Target, a 4Fe-4S Wbl-type domain-containing protein from Rhodococcus: MTARRSAPTVLPCSIDPQSWDIDEGSYRAGRDAQRECFQCPRLAACRAEVAKMIAAGDPPQSTIWAGVAYRHDGTAVATDRELRVYYSRVEGQRAIERGSAA

Starting binder, a nanobody (VHH): QVQLQESGGGLVQAGGSLRLSCAASRSSFPPVEENWYRQPPGMQRELVATISSNGYTYYADSVKGRFTISRDRARNTVYLQMNSLKPEDTGVYYCNALILRPGELLVNDYWGQGTQVTVSS

Modelled complex:
């Protein structure tokens, strides 16, 4: 039986999970990942899942879930300004580790 | 703040149709997602239908093929066309909007007051 084509069967986050990892990606990749989540018809379901994780004391860490970026300590990045600061630190740290000028 | 008001509920015989409307108050940002939920008697609220900002839709399995969500941006109104209604569709129907304000990265939930739909056998 042909399923109704109201929603995609394969989600972008399953195809390119690195873009949802905020410690490994770039600011641009992270914002694109958030934008994909906000356009996804499964957003409401993903938000409910995250709410269960948080209620259990196990928030997402260092990743984007349901369009929200979570720091390593599980706190949400609430504004674009904060997200830019976060990625500036991550990118700066990687440059230091490569021995490049900061 | 955004206020949502549902209308169009009522009593209808099984096999009948209803069209629900959800009007948003003035000066709202375009939602990233708009949803219809329902709460059957004595049960938890459940997602019925979704329309995303780019028009992509999702429906619960129990309503696929019978319900259609649509949107009129000029009127700030979302509709739920409900056809081939069954007694199991009885419940309070709520519209919900997820709105992302400029500069913010967390969506805000807005809910209507609900409209009763009763489907008699």
């Amino acid at each position: 039986m042909t399923a109704r084509r109201s929603a995609p069967t394969v989600l972008p986050c399953s195809i390119d999970p690195q873009s949802w990892d905020i410690d490994e990606g770039s600011y641009r990749a992270g914002r694109d990942a958030q934008r994909e989540c906000f356009q996804c018809p499964r957003l409401a379901a993903c938000r409910a899942e995250v709410a269960k994780m948080i209620a259990a004391g196990d928030p997402p860490q260092s990743t984007i879930w349901a369009g929200v970026a979570y720091r390593h300590d599980g706190t949400a990045v609430a504004t674009d300004r904060e997200l830019r600061v976060y990625y500036s630190r991550v990118e700066g740290q990687r440059a230091i580790e490569r021995g490049s000028a900061a | 703040q955004v206020q949502l008001q549902e209308s169009g509920g009522g009593l209808v015989q099984a096999g009948g149709s209803l069209r629900l409307s959800c009007a948003a108050s003035r000066s709202s940002f375009p939602p990233v997602e708009e949803n219809w939920y329902r709460q059957p008697p004595g049960m938890q609220r459940e997602l019925v239908a979704t329309i995303s900002s780019n028009g992509y839709t999702y429906y619960a399995d129990s309503v696929k093929g019978r319900f259609t969500i649509s949107r009129d941006r000029a009127r700030n109104t979302v509709y739920l066309q409900m056809n081939s209604l069954k007694p199991e569709d009885t419940g309070v129907y709520y519209c919900n909007a997820l709105i992302l304000r400029p500069g913010e990265l967390l969506v805000n939930d807005y809910w209507g007051q609900g409209t009763q739909v009763t489907v008699s056998s």

The site centers on the target's Phe38, Gln39, Pro41, Arg42, Leu43 and Arg47, flanked by Arg5 to Pro8 and a patch including Val68 and Ala78 to Asp80. Numbering is sequential along each chain, without an antibody scheme. All structures and changes in binding come from computation, not experiment. Each variant makes replacements in the parent, the best binder so far, and is compared with it.

What happens with Thr57→Leu in CDR2 plus Leu105→Ile and Asp109→Ser in CDR3?

Result: The variant is predicted to destabilize the complex greatly, and its pose is uncertain. Serine cannot keep Asp109's salt bridge to the target's Arg47, and isoleucine branches beside a backbone that hydrogen-bonds to the target's Ala78. Either could matter. The parent stays.

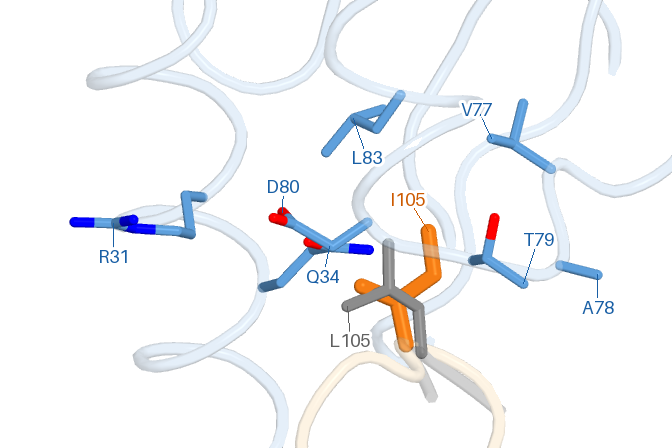
Leu105→Ile near Ala78 to Asp80, with the old side chain gray, the new one orange and target residues blue. Here and below, any dashes link polar atoms that lie close in one sampled model; the text counts only contacts that most of the models share.

How do Val32→Tyr in CDR1, Tyr58→Gln in CDR2 and Leu98→Phe in CDR3 fare?

Result: The modelled interface deteriorates sharply, with no reliable pose. Larger rings may crowd the target's Phe38, against which Val32 packs, or its Leu43 and Arg47, which Leu98 meets. Glutamine also removes the ring lying against the target's Arg42.

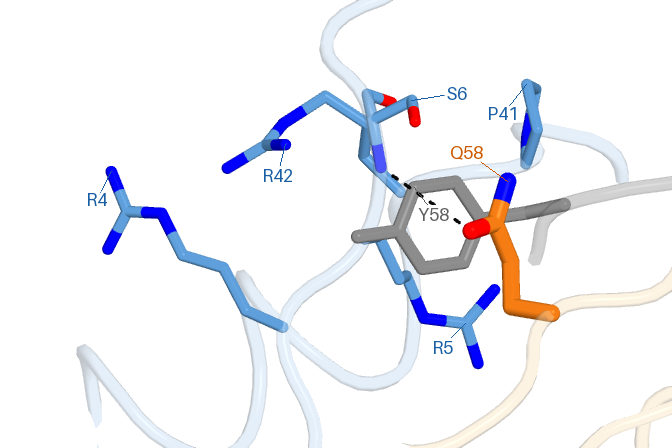
Tyr58→Gln beside the target's Pro41 and Arg42.

What about Ser52→Ile, Asn54→Gly and Tyr56→Gly, all in CDR2?

Result: The modelled interaction gets weaker, and the binder's placement is doubtful. Ser52 and Asn54 only graze the target's Gln39, whereas Tyr56 covers its Ser6 to Pro8 and Pro41. Losing that cover, or loosening the loop with glycines, may be responsible.

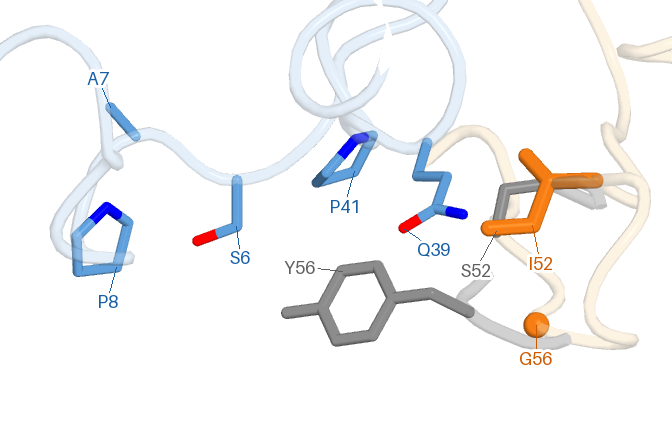
Tyr56→Gly and Ser52→Ile near the target's Ser6 to Pro8, Gln39 and Pro41.

What follows from Tyr56→Ile, Tyr58→Trp and Val107→Leu?

Result: Together they are predicted to stabilize the complex. Ile56 keeps only the contact with the target's Pro41. Trp58 gives up tyrosine's hydrogen bond but lays a broader ring against the target's Arg42. In CDR3, the longer Leu107 reaches the target's Leu43 as well as Phe38 and Arg47. Added nonpolar packing plausibly outweighs the losses, and this variant becomes the parent.

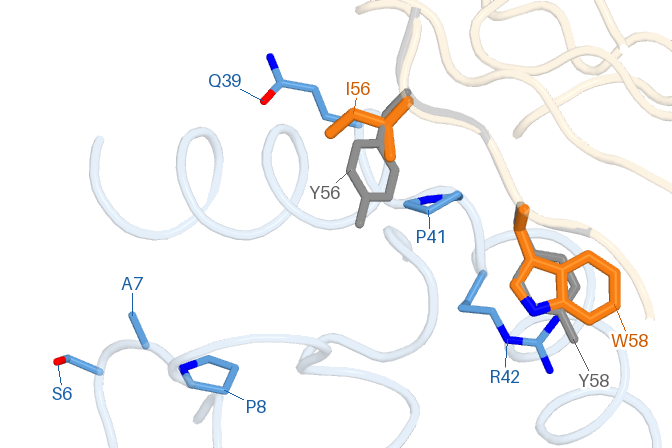
Tyr56→Ile and Tyr58→Trp near the target's Pro41 and Arg42.

How does the binder respond to Thr57→Tyr, Trp58→Glu and Leu105→Tyr?

Result: The modelled interaction gets much weaker, and no dependable pose emerges. Glutamate could pair with the target's Arg42 but lacks tryptophan's flat surface. Tyrosine may also be too bulky where Leu105 meets the target's Thr79, Asp80 and Leu83.

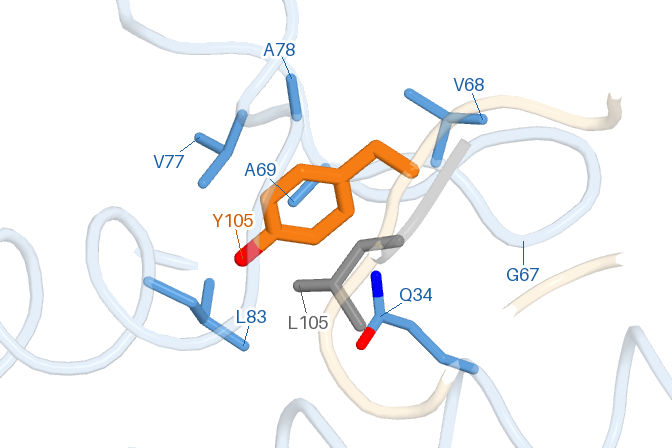
Leu105→Tyr near the target's Val68, Ala78 and Leu83, with the variant overlaid on the parent's pose.

What does Leu98→Gln do alone?

Result: It is predicted to destabilize the complex. Glutamine still packs against the target's Arg47 and adds a hydrogen bond to it, but loses the target's Leu43. Even with new packing elsewhere, a polar group seems a poor trade for leucine's nonpolar surface.

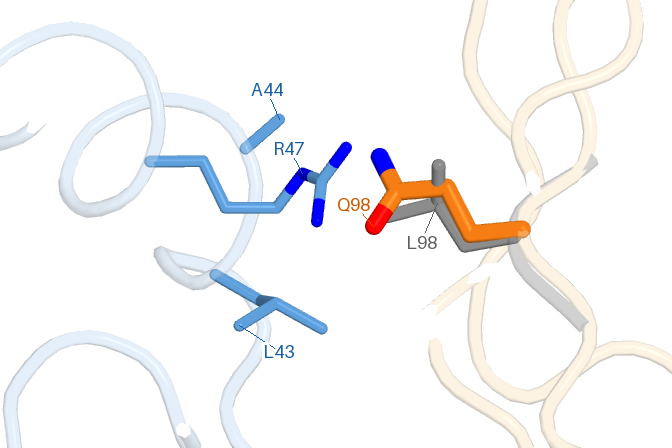
Leu98→Gln beside the target's Leu43, Ala44 and Arg47.

What if Trp58→Tyr restores the original residue?

Result: The modelled interface deteriorates. Tryptophan packs against the target's Arg42, while tyrosine now merely brushes Pro41. This isolates Trp58 as useful in the parent, probably because its larger ring offers more surface to the arginine.

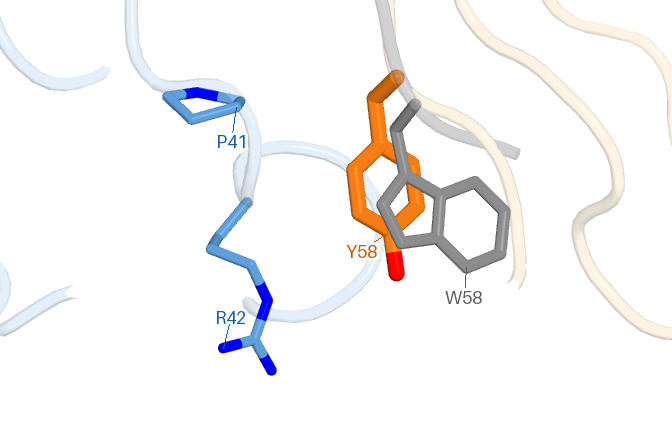
Trp58→Tyr beside the target's Pro41 and Arg42.

What comes of Glu33→Trp in CDR1 with Leu106→Pro and Leu107→Gln in CDR3?

Result: A large destabilization is predicted, with the pose unresolved. Tryptophan replaces a glutamate that hydrogen-bonds to the backbone of the target's Ala44. Proline restricts the loop where Leu106 meets the target's Val68 and Ala78, and glutamine brings polarity to its Phe38 and Leu43. Any of these could contribute.

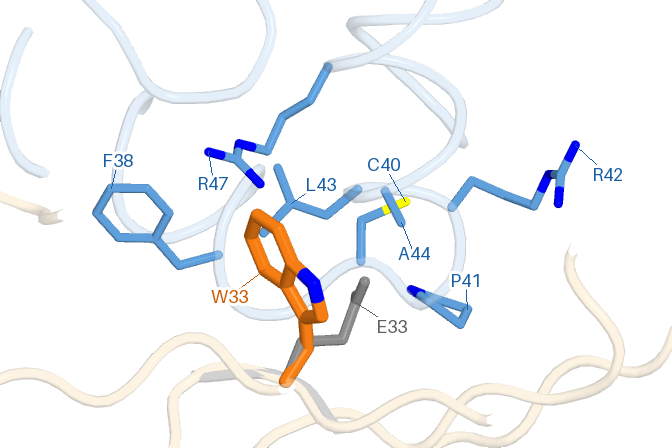
Glu33→Trp near the target's Leu43 and Ala44, with the variant superimposed on the parent's pose.

What if Ile56→Tyr is made alone?

Result: The modelled interaction is essentially unchanged. Both side chains pack against the target's Pro41, which apparently accepts a branched chain or a ring. Ile56 thus seems unlikely to explain the earlier gain, though it stays in the parent.

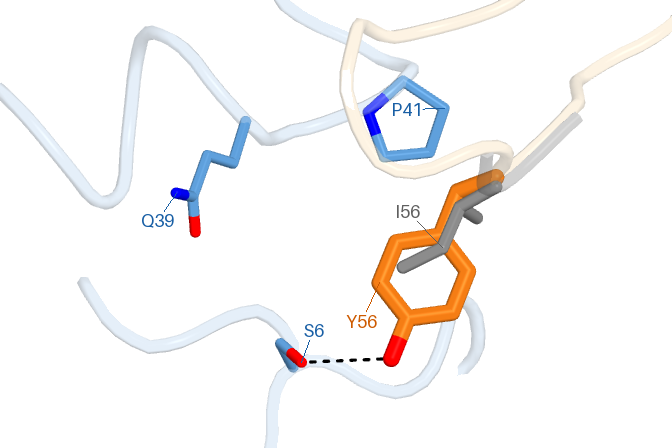
Ile56→Tyr near the target's Ser6, Gln39 and Pro41.

How does Ser52→Val fare?

Result: The modelled interface improves. Serine only skims the target's Gln39 to Pro41, whereas valine packs against Gln39 and Pro41, probably filling space with its methyl groups. The binder's Asn54 also gains a hydrogen bond to Gln39, although its Glu33 and Leu98 each lose a contact. Val52 is carried forward.

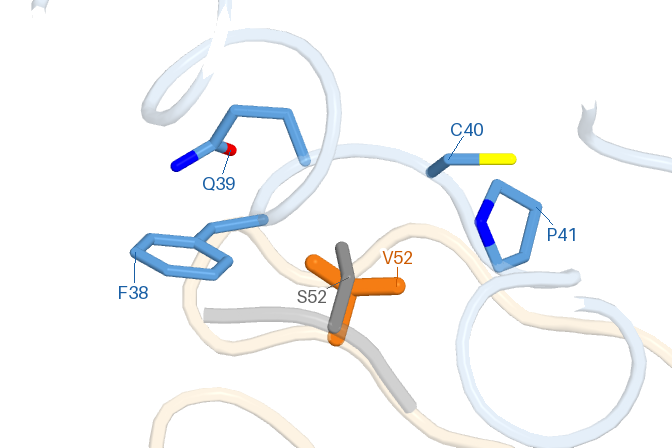
Ser52→Val beside the target's Gln39 and Pro41.

What is the effect of Ile56→Val, Leu100→Ile and Leu106→Ala?

Result: The complex is predicted to be far less stable. Val56 retains the target's Pro41, and Ile100 in CDR3 retains its Phe38. Ala106, however, loses the target's Val68 and hardly reaches Ala78. That missing nonpolar bulk is the likeliest cause, though it is not tested alone.

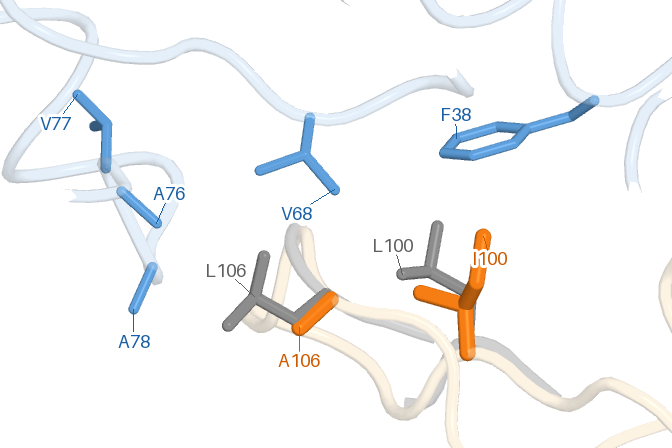
Leu106→Ala and Leu100→Ile near the target's Phe38, Val68 and Ala78.

And Glu33→Val, Asn54→Pro and Leu106→Tyr?

Result: The modelled interaction weakens greatly. Val33 only grazes the target's Leu43, against which glutamate packs. Pro54 loses asparagine's hydrogen bond and packing with the target's Gln39, and Tyr106 keeps the target's Ala78 but not Val68. Other contacts loosen too, so the cost may be shared.

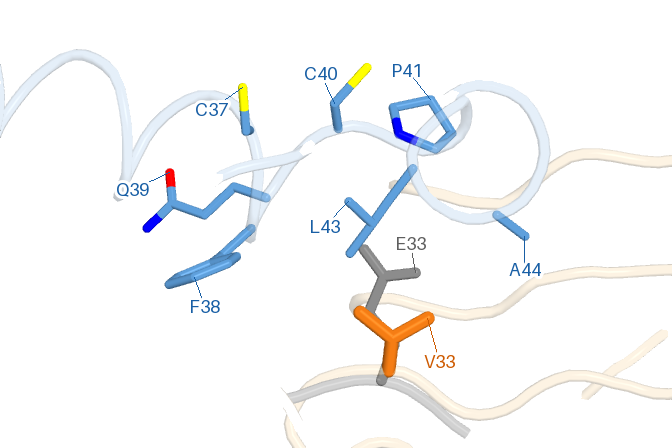
Glu33→Val near the target's Phe38, Leu43 and Ala44.

What does Ser53→Arg do in CDR2?

Result: Predicted stability stays about level. Serine is at the fringe of the target's Gln39, and arginine finds no lasting partner, perhaps facing solvent. The binder's Asn54 loses its hydrogen bond to Gln39 at little apparent cost. The parent keeps Ser53.

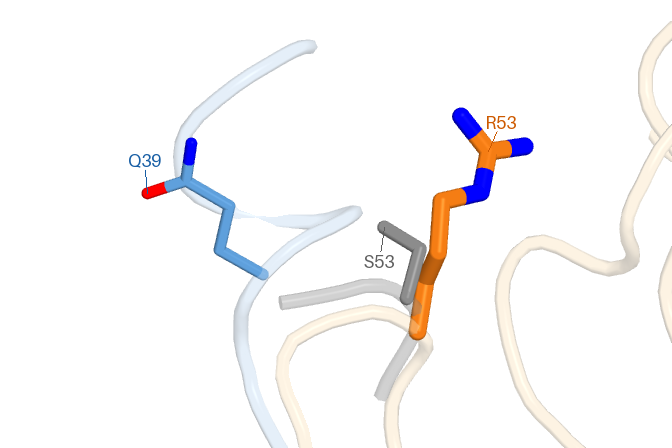
Ser53→Arg near the target's Gln39.

How do Phe29→Ser, Ile56→Trp and Leu100→Phe work together?

Result: The modelled interaction gets stronger. Position 29 in CDR1 has no persistent target contact either way. Trp56 trades the target's Pro41 for Ala7 and Pro8, and Phe100 sets a ring against the target's Phe38. Aromatic faces suit proline and phenylalanine, which may offset hydrogen bonds lost by the binder's Asn54 and Gly103. No replacement can be credited alone, and all three enter the parent.

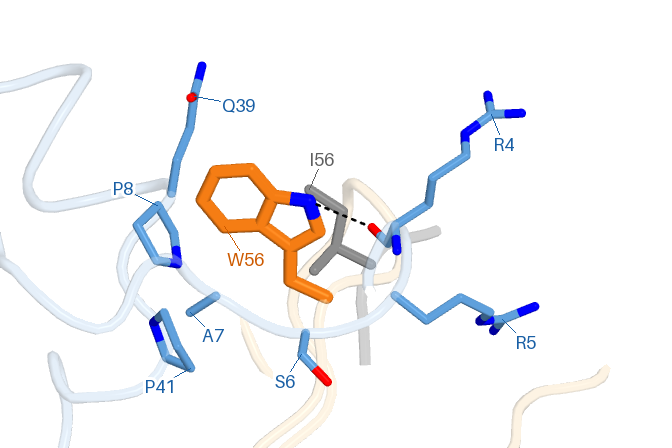
Ile56→Trp near the target's Ala7, Pro8 and Pro41.

What happens with Trp58→Arg, Leu106→Pro and Leu107→Tyr?

Result: The modelled interface deteriorates severely, without a trustworthy pose. Arginine puts positive charge where tryptophan packs against the target's Pro41 and Arg42. Proline and tyrosine may also distort the CDR3 stretch that meets the target's Val68, Ala78 and Phe38.

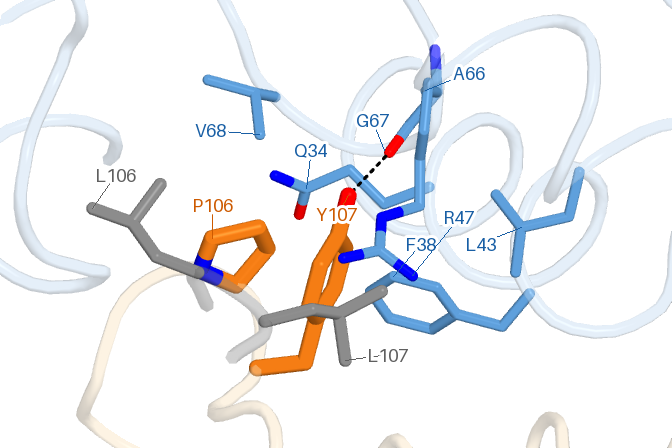
Leu107→Tyr and Leu106→Pro near the target's Phe38, Arg47 and Val68.

What about Thr50→Val in CDR2 with Leu98→Asn and Asp109→Val?

Result: They are predicted to destabilize the complex heavily, leaving the pose in doubt. Valine resembles the threonine lying against the target's Pro41. The other replacements look costlier, removing nonpolar surface near the target's Leu43 and the charge paired with its Arg47.

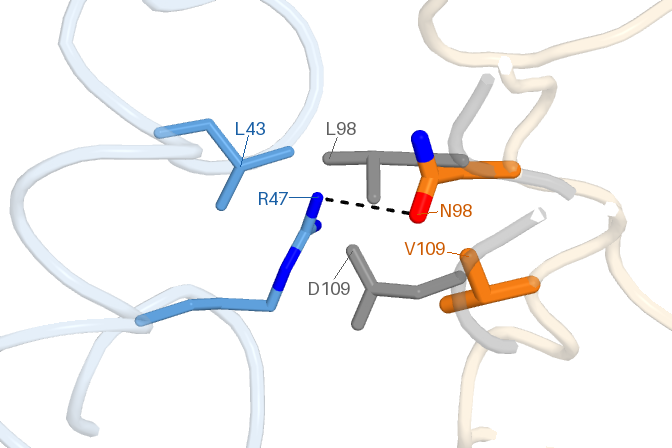
Leu98→Asn and Asp109→Val beside the target's Leu43 and Arg47.

What does Asp109→Gly do alone?

Result: The modelled interaction gets weaker. The salt bridge to the target's Arg47 disappears, leaving only a glancing contact. This suggests that the charge pair matters, although glycine's flexibility could add to the cost.

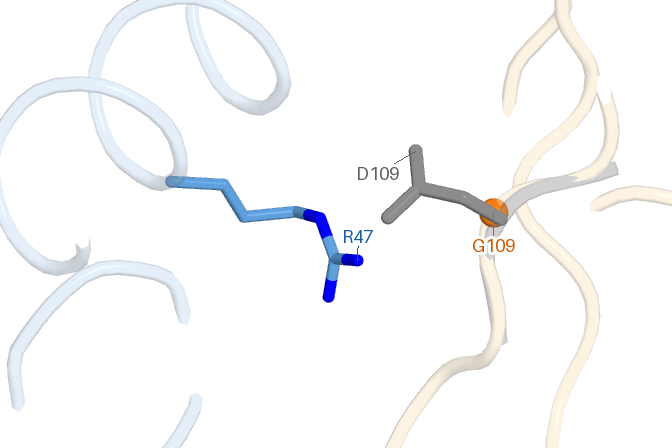
Asp109→Gly beside the target's Arg47.

How do Gly55→Lys in CDR2, Leu105→Ile and Leu106→Ile fare?

Result: The modelled interface deteriorates greatly. Lys55 just brushes the target's Gln39, and both isoleucines keep the leucines' contacts, with Ile105 adding packing against the target's Ala78 and Leu83. The pose shifts, and the binder's Glu33, Thr50 and Val52 lose or exchange partners. The contacts alone do not explain so large a decline.

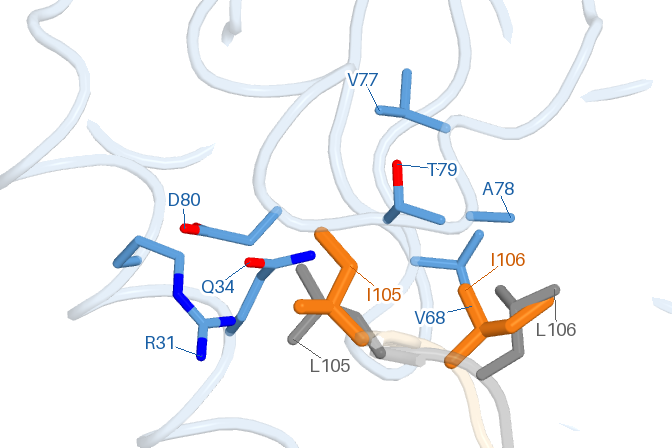
Leu105→Ile and Leu106→Ile near the target's Val68 and Ala78 to Asp80.

The best design overall carries Phe29→Ser, Ser52→Val, Tyr56→Trp, Tyr58→Trp, Leu100→Phe and Val107→Leu. It has a confidently modelled interface and is predicted to form a far more stable complex than the starting binder.

Its sequence is: QVQLQESGGGLVQAGGSLRLSCAASRSSSPPVEENWYRQPPGMQRELVATIVSNGWTWYADSVKGRFTISRDRARNTVYLQMNSLKPEDTGVYYCNALIFRPGELLLNDYWGQGTQVTVSS

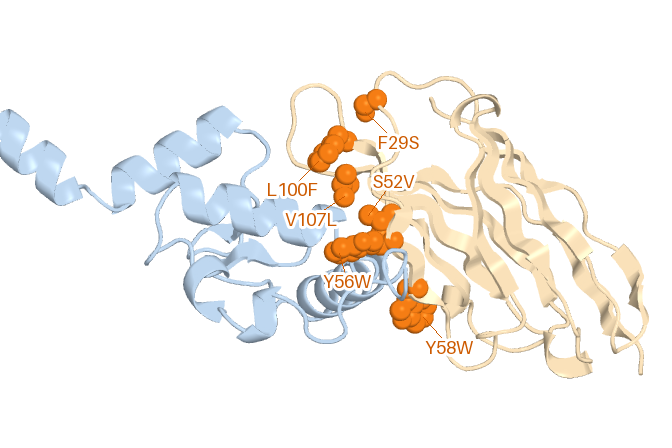
The whole final complex, with the target pale blue, the binder pale orange and side chains that differ from the start as orange spheres.

For this target, the predictions favor nonpolar packing supported by a salt bridge. Single replacements give the clearest preferences: a compact valine at binder position 52 against the target's Gln39 and Pro41, tryptophan at 58 against its Pro41 and Arg42, leucine at 98 against its Leu43 and Arg47, and aspartate at 109 paired with Arg47.

Support for the rest comes from combined replacements. The binder's Trp56 covers the target's Ala7 and Pro8, while Val32, Phe100 and Leu107 surround the target's Phe38. The binder's Leu105 and Leu106 meet the patch around the target's Val68 and Ala78, with Leu105 hydrogen-bonding backbone to backbone with Ala78.

The predictions argue against a smaller or charged residue at binder position 58, a polar one at 98 and loss of the charge at 109. Every variant replacing Leu105 or Leu106 also fares far worse, though always alongside other replacements, so both are best kept.